# Mutating a nanobody against a snail C-type lectin

The target is a C-type lectin domain-containing protein from Biomphalaria glabrata.

Target sequence: MKYIQLQLIFLSLEILYLGGQRVNLQIKCRKFGYEMQTLRSATKCLSWNRDNVTFTEAKEHCEANGGFLATFKTEDEVALATTSKIWHFWVGLDDMQSQGMYRWHDDGTIAQNVKDIFKFQDMTRRPISADCASFMPSFSSHILTFCDTKAGFVCEIRAAS

Starting nanobody, numbered sequentially rather than by an antibody scheme: QVQLVESGGGSVQAGGSLRLSCVASGDGISIDKGGWFRQAPGKEREGVAALFNNDGSTYYADSVKGRFTVSLDNAKNTVYLQMNSLKPEDTALYYCAAEFLDEDGDIVGDEDYYWGQGTQVTVSA

Computed backbone of the complex, before any changes:
């Protein structure tokens, strides 16, 4: 068996694995009644919730369903969030672990370019206790606010890694 | 049965001021979130200013920061937009929008938010 044939076998197995994960996400999405959205960079399974709750209540709700507060990082993801009819909703981004270091809930990474993310706020003059991120579709932007604010929320689930 | 009615639009010269009012009516409701939006001819509707009633937080589009002020009078269920140092670029149809809570703290209605019919602001050079 030549090296090239072995590489083609591994590539084929990776394609089957990735395809299986997408089908598993579709099944999981349907099971929970979540909405499946296909973007250029990712497929997202989302639940849009109008109930006004605190950030912690929203986070706990999403986690109880095996998910997390949804993240909207790329231009096409932000465009998706902008289509929401919920005025103001919690998303998976906060600096509660370390002031000024905003972490995405999906992968724990530190958000870069926060001035572009929170473009309607002066990040140098932000209130000390406004640690939780939400999204306002009318401004196509994330907003930092107090975590005890009541807002809608969006849950996301992903295929197992 | 919730209604939003805007007033205070009109024509002014550049550098002038206008104050828009948005009165909400309905039994047993309060404004949870209020905001002002605008649409110029040939453009998409854009957010101008927003106010969250629970903590008094305000948000402004970059193009209006320092010139416009949004405020809320809870006793009158009225959202205001004070517009100072007006520019021709501010010419648009201005809409009020709001999300309401009932006495139990639940969002009122089946829609995401309620919209007024708009008030025209025209700023001449």
């Amino acid at each position: 068996m030549k090296y090239i044939q072995l590489q083609l076998i591994f590539l084929s197995l990776e394609i089957l694995y990735l395809g299986g994960q997408r089908v598993n996400l579709q099944i999981k999405c349907r099971k929970f009644g979540y909405e499946m959205q296909t973007l250029r960079s990712a497929t997202k399974c989302l639940s849009w919730n109008r109930d006004n709750v605190t950030f912690t209540e929203a986070k706990e709700h999403c986690e109880a369903n095996g998910g997390f507060l949804a993240t909207f990082k790329t231009e096409d993801e932000v465009a998706l969030a902008t289509t929401s009819k919920i005025w103001h909703f919690w998303v998976g981004l906060d600096d509660m672990q370390s002031q000024g270091m905003y972490r995405w809930h999906d992968d724990g990474t530190i958000a870069q370019n926060v001035k572009d993310i929170f473009k309607f706020q002066d990040m140098t003059r932000r209130p000390i206790s406004a640690d939780c991120a939400s999204f306002m579709p009318s401004f196509s932007s994330h907003i930092l606010t107090f975590c005890d604010t009541k807002a809608g929320f969006v849950c996301e689930i992903r295929a197992a890694s | 049965q919730v209604q939003l009615v805007e007033s205070g639009g009109g024509s002014v010269q550049a550098g002038g001021s206008l104050r828009l009012s948005c009165v909400a009516s309905g039994d047993g409701i309060s404004i949870d979130k209020g905001g002002w939006f605008r649409q110029a001819p040939g453009k998409e509707r854009e957010g101008v200013a927003a106010l969250f009633n629970n903590d008094g937080s305000t948000y402004y589009a970059d193009s209006v920061k320092g010139r416009f002020t949004v405020s809320l009078d809870n006793a009158k269920n009225t959202v205001y937009l004070q517009m100072n140092s007006l520019k021709p670029e501010d010419t648009a149809l201005y809409y009020c929008a709001a999300e309401f809570l009932d006495e139990d703290g639940d969002i009122v209605g089946d829609e995401d938010y309620y919209w007024g019919q708009g008030t025209q602001v025209t700023v001449s050079a």

All structures and binding effects here are computed predictions, not measurements.

## Trial 1: Y59T and A98M

The binder's Tyr59, in CDR2, rests on target Gln121 and Ile143 and hydrogen-bonds to the Leu144 backbone. Its Ala98, in CDR3, grazes target Trp87. How do Y59T and A98M fare together?

Result: The pair is predicted to be harmful, so the starting design remains the current lead. No reliable binding pose emerges. Lost aromatic contact or crowding by methionine could be responsible.

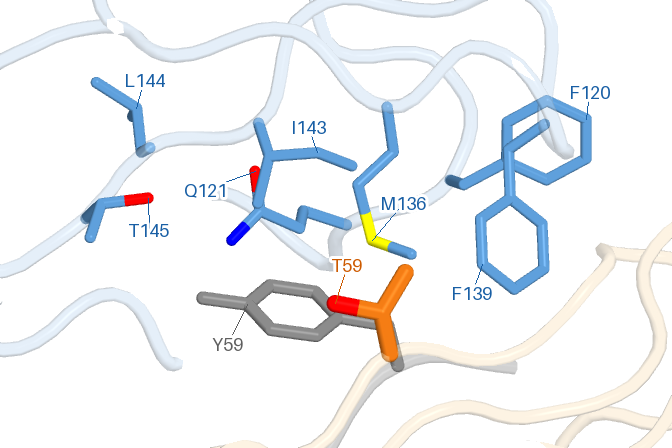
Y59T near target Gln121, Ile143 and Leu144, with the old side chain gray, the new one orange and target residues blue. Dashes in these pictures mark polar contacts in a single prediction; the text counts only contacts that most of the models share.

## Trial 2: D110E

Asp110 in CDR3 only brushes target Arg50. What does lengthening it with D110E do?

Result: The mutation is predicted to be harmless but brings no gain and is not kept. Glu110 retains the charge and makes no lasting target contact.

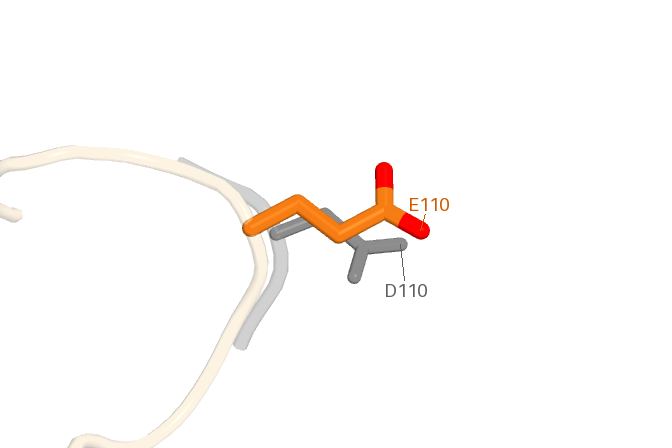
D110E, with the old binder overlaid on the new pose.

## Trial 3: G35D and D112S

Gly35 in CDR1 grazes target Trp87, while Asp112 in CDR3 forms a salt bridge with target Arg50 and lies against Lys85 and Ile86. What follows from G35D with D112S?

Result: The variant underperforms in silico and is dropped. It cannot be placed confidently on the target. A charge where glycine had no side chain, or the missing salt bridge, might explain this.

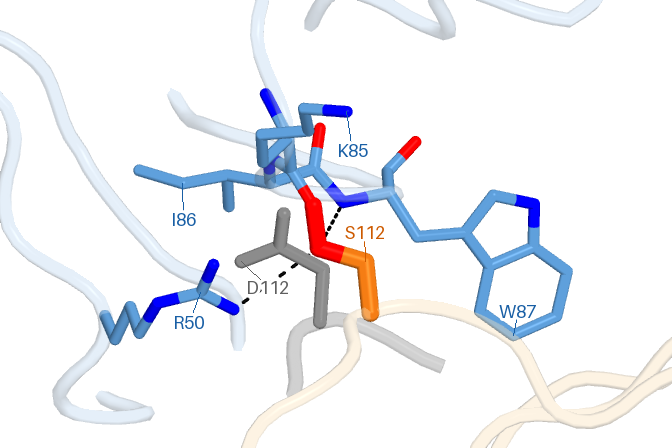
D112S beside target Arg50, Lys85, Ile86 and Trp87.

## Trial 4: E99D and D112I

In CDR3, Glu99 lightly touches target Asn52 and Trp87, and Asp112 pairs with target Arg50. Do E99D and D112I change the prediction?

Result: The modelled interface is about as good as before, and neither mutation is kept. Asp99 retains the light contacts, Ile112 leans on target Arg50 and Ile86, and binder Asp55 loses its hydrogen bond to target Thr145. Nonpolar packing may offset the lost polar interactions.

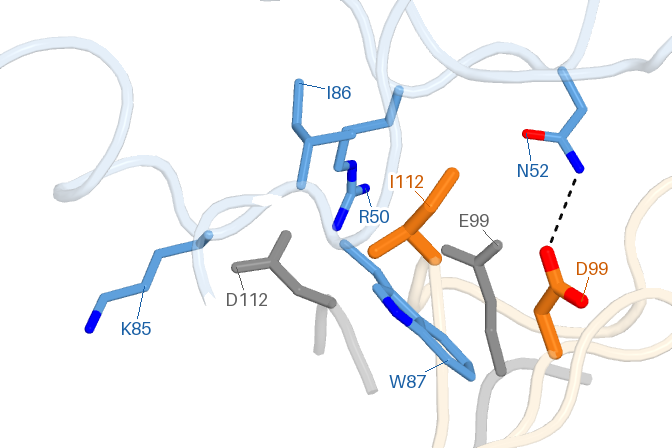
D112I and E99D among target Arg50, Asn52, Ile86 and Trp87.

## Trial 5: Y59R

Binder Tyr59 contacts target Gln121, Ile143 and the Leu144 backbone. What happens when Y59R exchanges its ring for a flexible, charged chain?

Result: This is predicted to destabilize the complex and is not adopted. No dependable pose is found. Both variants lacking Tyr59 behave this way, suggesting that its ring and hydroxyl help seat the binder.

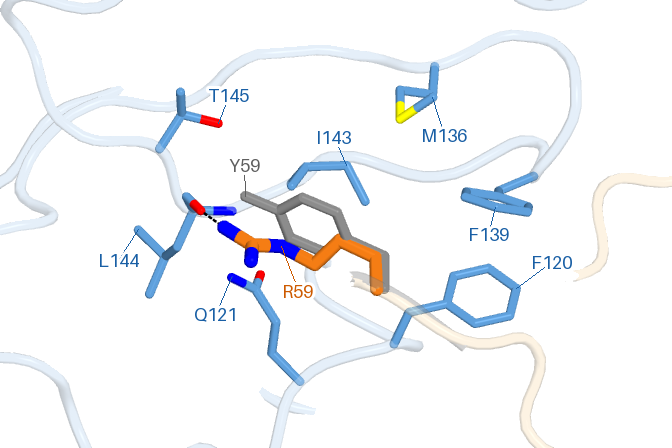
Y59R near target Phe120, Gln121, Ile143 and Leu144.

## Trial 6: S57L

Ser57 in CDR2 scarcely reaches target Thr145. How does S57L affect the interface?

Result: The modelled interface improves, and S57L enters the current lead. Leu57 lies against target Thr145 and Phe146, probably covering nonpolar surface that serine leaves exposed. In the binder's framework, Phe37 gains contact with target Phe139, and Ala61 with target Phe120.

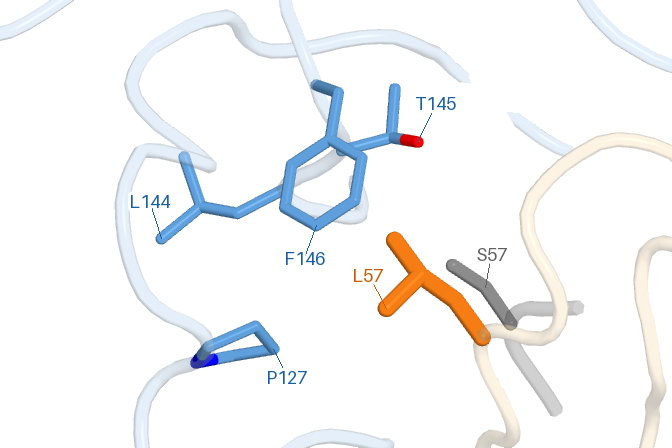
S57L beside target Pro127, Thr145 and Phe146.

## Trial 7: E111Q and Y113D

In the current lead's CDR3, Glu111 brushes target Arg50 and Tyr113 rests on target Trp87. What comes of E111Q with Y113D?

Result: The variant is expected to be a stronger binder, and both mutations carry forward. Gln111 lies against target Lys85 and Trp87, making a backbone-to-backbone hydrogen bond with Lys85, while Asp113 has no persistent contact. The loop may settle more favorably, but neither mutation can be credited alone.

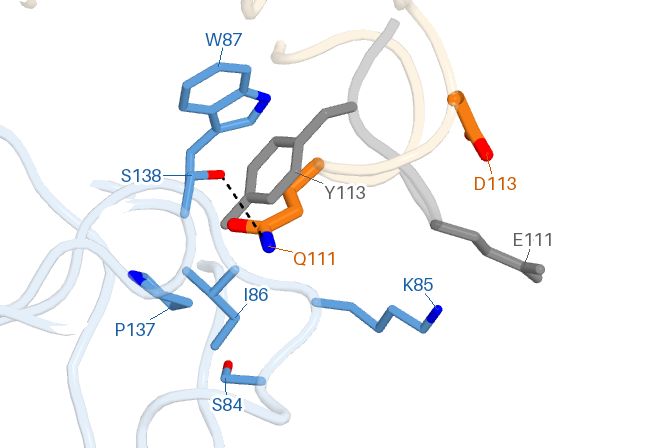
E111Q and Y113D near target Lys85, Ile86 and Trp87, with the old binder overlaid on the new pose.

## Trial 8: K33Y

Lys33 in CDR1 leans on target His88. What does an aromatic ring, introduced by K33Y, do here?

Result: The mutation is predicted to be neutral, and the current lead stands. Tyr33 meets target Trp87 and Met136 and hydrogen-bonds to Ser138, while binder Tyr59 gains contact with target Phe120. These added contacts do not explain the unchanged outcome.

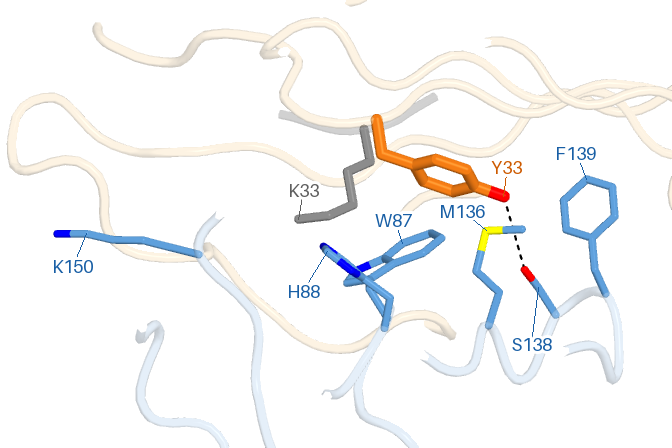
K33Y among target Trp87, His88, Met136 and Ser138.

## Trial 9: N54R

Asn54 in CDR2 grazes target Thr149. How does the longer, positive side chain of N54R fare?

Result: The modelled interface deteriorates, so Asn54 stays. Arg54 finds no steady partner. Binder Tyr60 loses a backbone hydrogen bond with target Phe120, while binder Gly47 gains one with target Ser138. Repulsion from nearby target Lys150 might shift the binder.

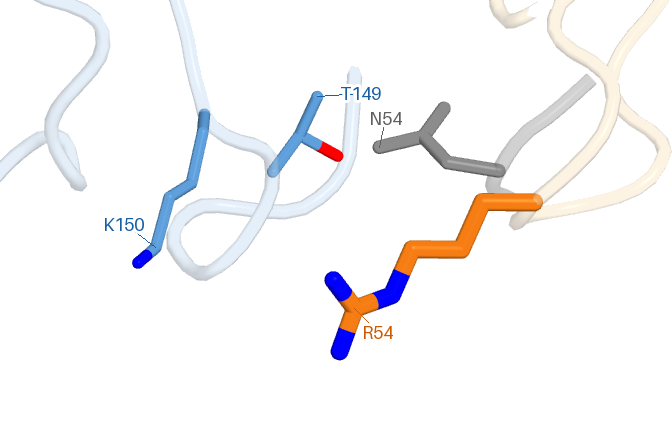
N54R beside target Thr149 and Lys150.

## Trial 10: D112V

Binder Asp112 now only brushes target Lys85. What is the effect of making it nonpolar with D112V?

Result: This variant is expected to be a much weaker binder and is set aside. Val112 grazes target Arg50 and Lys85. Hydrogen bonds appear between binder Gly47 and target Ser138, and between binder Gln111 and target Asn52. The contacts leave the large decline unexplained.

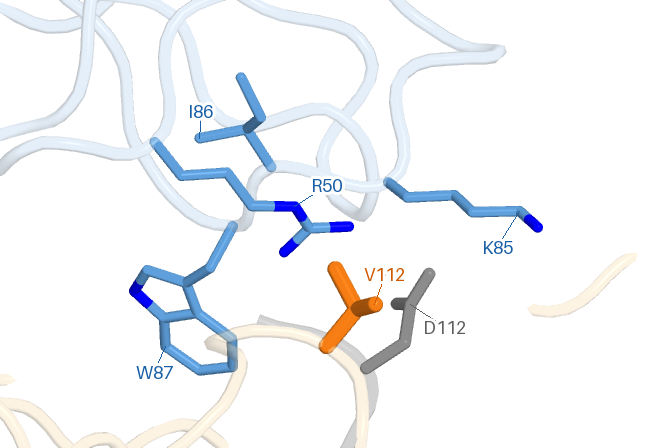
D112V near target Arg50, Lys85 and Ile86, with the old binder overlaid on the new pose.

## Trial 11: F52A and A98W

Phe52 in CDR2 sits against target His88, Met136 and Ile143, and binder Ala98 just reaches target Trp87. What if F52A removes one ring while A98W adds another?

Result: The pair is predicted to be very harmful and is dropped. Neither new residue holds a target contact, and binder Asp55 loses a hydrogen bond to target Thr149. Lost phenylalanine packing is a likely cause, though the bulky tryptophan may contribute.

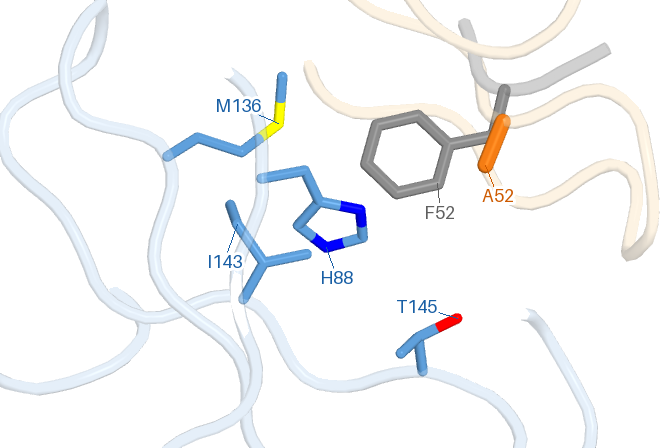
F52A among target His88, Met136 and Ile143.

## Trial 12: K33Y and E99A

Binder Lys33 touches target His88, and binder Glu99 now lies against target Trp87. How does K33Y behave alongside E99A?

Result: Together they are predicted to stabilize the complex, and both join the current lead. Tyr33 nestles against target Trp87, Met136 and Phe139, and Ala99 keeps the Trp87 contact. Binder Tyr59 gains target Phe120, while binder Asp55 loses its bond to target Thr149. Since K33Y alone is neutral, E99A appears to matter, perhaps by clearing bulk and charge from beside the rings.

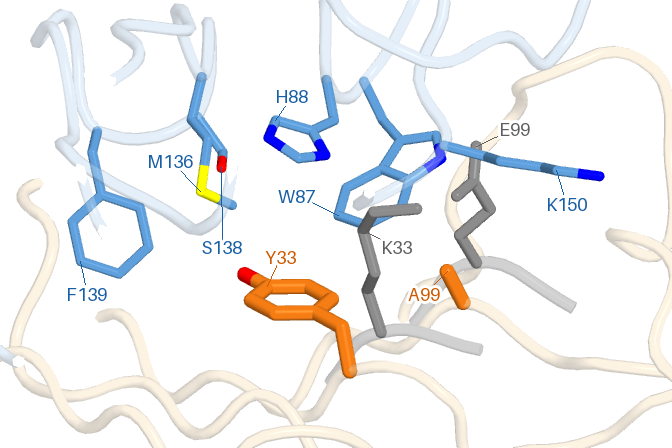
K33Y and E99A near target Trp87, Met136 and Phe139.

## Trial 13: A50D

Ala50 in CDR2 rests on target Phe139. What does A50D do at this spot?

Result: It is predicted to destabilize the complex severely, so alanine stays. No convincing pose remains, plausibly because a carboxylate must shed water to squeeze against a nonpolar ring.

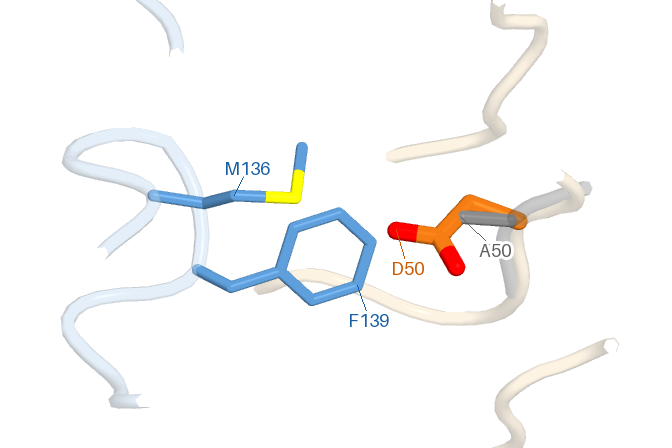
A50D beside target Met136 and Phe139, with the variant overlaid on the earlier design's pose.

## Trial 14: D113A

In the current lead, Asp113 has come to lie against target Trp87. How does trimming it with D113A turn out?

Result: The variant underperforms badly in silico and is not kept. Ala113 still touches Trp87, so the contacts offer no explanation. Aspartate might support the shape of CDR3.

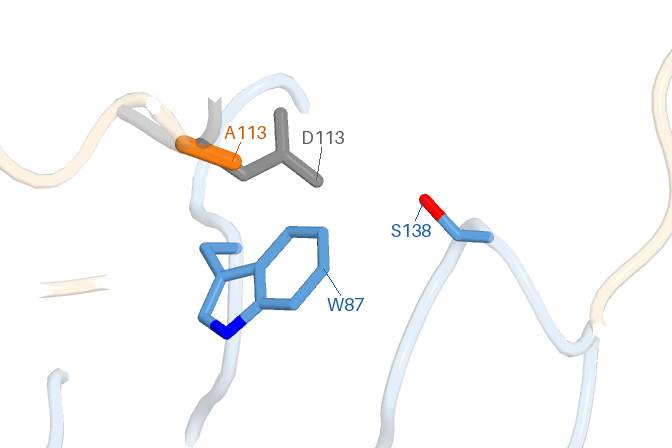
D113A near target Trp87 and Ser138.

## Trial 15: D32T and A99D

Asp32 in CDR1 skims target Trp87, and binder Ala99 sits against the same ring. What do D32T and A99D bring?

Result: A much weaker binder is expected, and the current lead is unchanged. The pose becomes uncertain. Returning an acid to position 99 may disturb the packing around Trp87, although D32T could also be responsible.

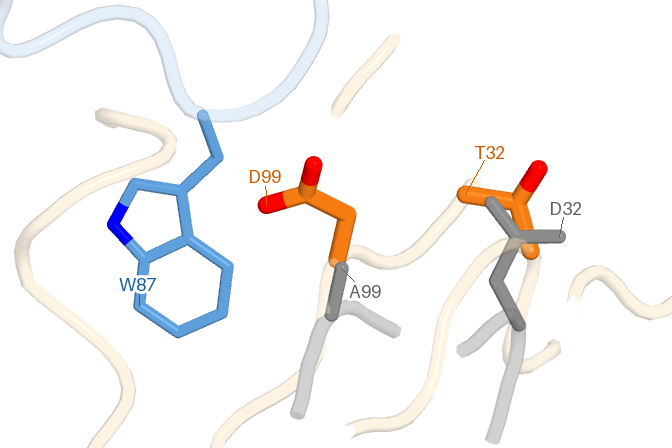
A99D and D32T around target Trp87.

## Trial 16: A99L and I107R

In CDR3, Ala99 contacts target Trp87, and Ile107 lies against target Asn52 and Trp87. How do the larger side chains of A99L and I107R fare?

Result: The modelled interface deteriorates sharply, and both are discarded. Leu99 still touches Trp87, whereas Arg107 hydrogen-bonds to Asn52 but leaves the ring. Lost nonpolar cover or crowding by leucine may outweigh the new bond.

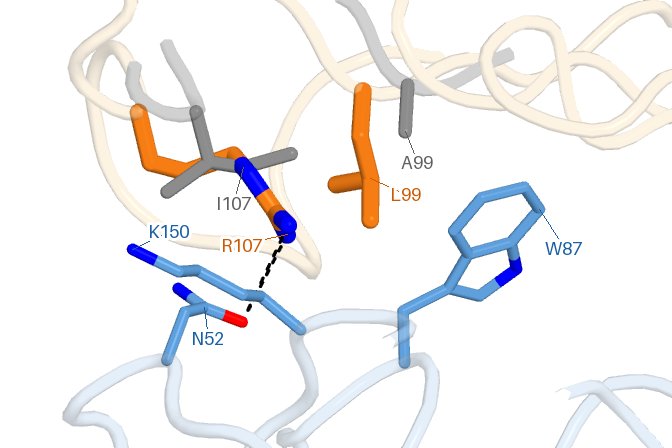
I107R and A99L near target Asn52, Trp87 and Lys150.

## Trial 17: D110S

Binder Asp110 now engages target Arg50 through packing, a salt bridge and a backbone hydrogen bond. What follows from D110S?

Result: The mutation is predicted to be very harmful, so Asp110 stays. Ser110 only grazes Arg50, and the lost charge pairing is the likely cause. Binder Asp112 gains contact with target Lys85, but binder Tyr59 and Trp115 lose target Phe120 and Ser138, respectively.

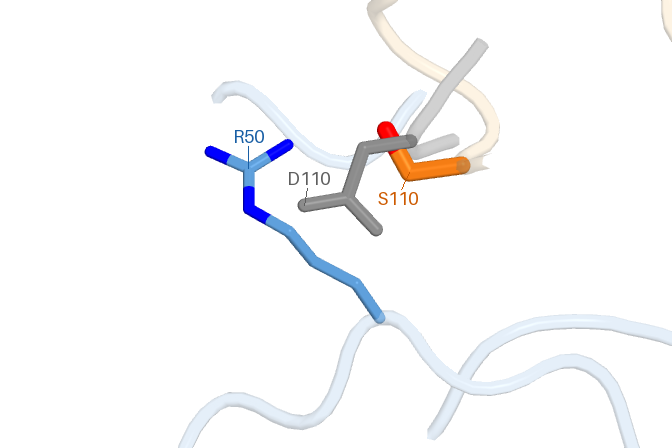
D110S beside target Arg50.

## Trial 18: D112V

In the current lead, Asp112 forms a salt bridge with target Arg50. What does D112V do in this setting?

Result: The variant outperforms the current lead in silico and replaces it. Val112 only brushes target Arg50, Lys85 and Trp87, which does not explain the gain. With binder Asp110 holding Arg50, a second acid may be dispensable. The background differs from trial 10 only by K33Y and E99A, so that pair appears to change what suits position 112.

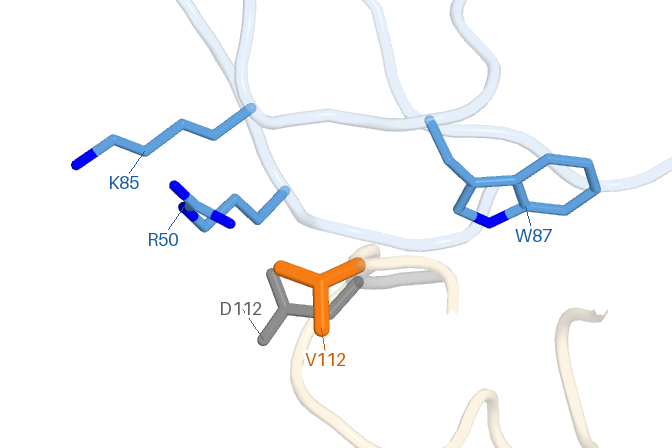
D112V near target Arg50, Lys85 and Trp87.

## What this target wants from a binder

The best design carries K33Y, S57L, E99A, E111Q, D112V and Y113D. It is expected to be a much stronger binder than the starting nanobody, and its interface is modelled with confidence.

Final sequence: QVQLVESGGGSVQAGGSLRLSCVASGDGISIDYGGWFRQAPGKEREGVAALFNNDGLTYYADSVKGRFTVSLDNAKNTVYLQMNSLKPEDTALYYCAAAFLDEDGDIVGDQVDYWGQGTQVTVSA

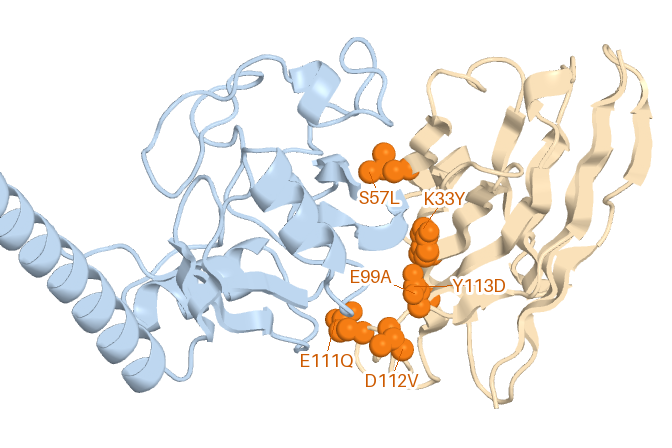
The final complex, with the target pale blue, the binder pale orange and side chains that differ from the start as orange spheres.

The predictions favor aromatic and nonpolar cover over target Trp87, Met136, Phe139 and Ile143. Binder Tyr33, Phe37, Phe52 and Ile107 supply it, with small alanines at positions 50 and 99. Nearby, they favor leucine at binder position 57 against target Thr145 and Phe146, and tyrosine at 59, which both packs and hydrogen-bonds to the target's Leu144 backbone.

Around target Arg50, the favored contacts are polar. Binder Asp110 provides the salt bridge, while binder Gln111 hydrogen-bonds to target Arg50, Asn52 and Trp87. Aspartate is preferred to alanine at binder position 113, and valine at 112 is favored only in the background containing Tyr33 and Ala99.

The predictions argue against an acid at binder position 50, arginine at 54 or 59, and serine in place of an engaged Asp110. Less certainly, because these mutations come in pairs, they also disfavor removing the Phe52 ring, enlarging Ala98 or Ala99, and placing a charge at 35 or 107.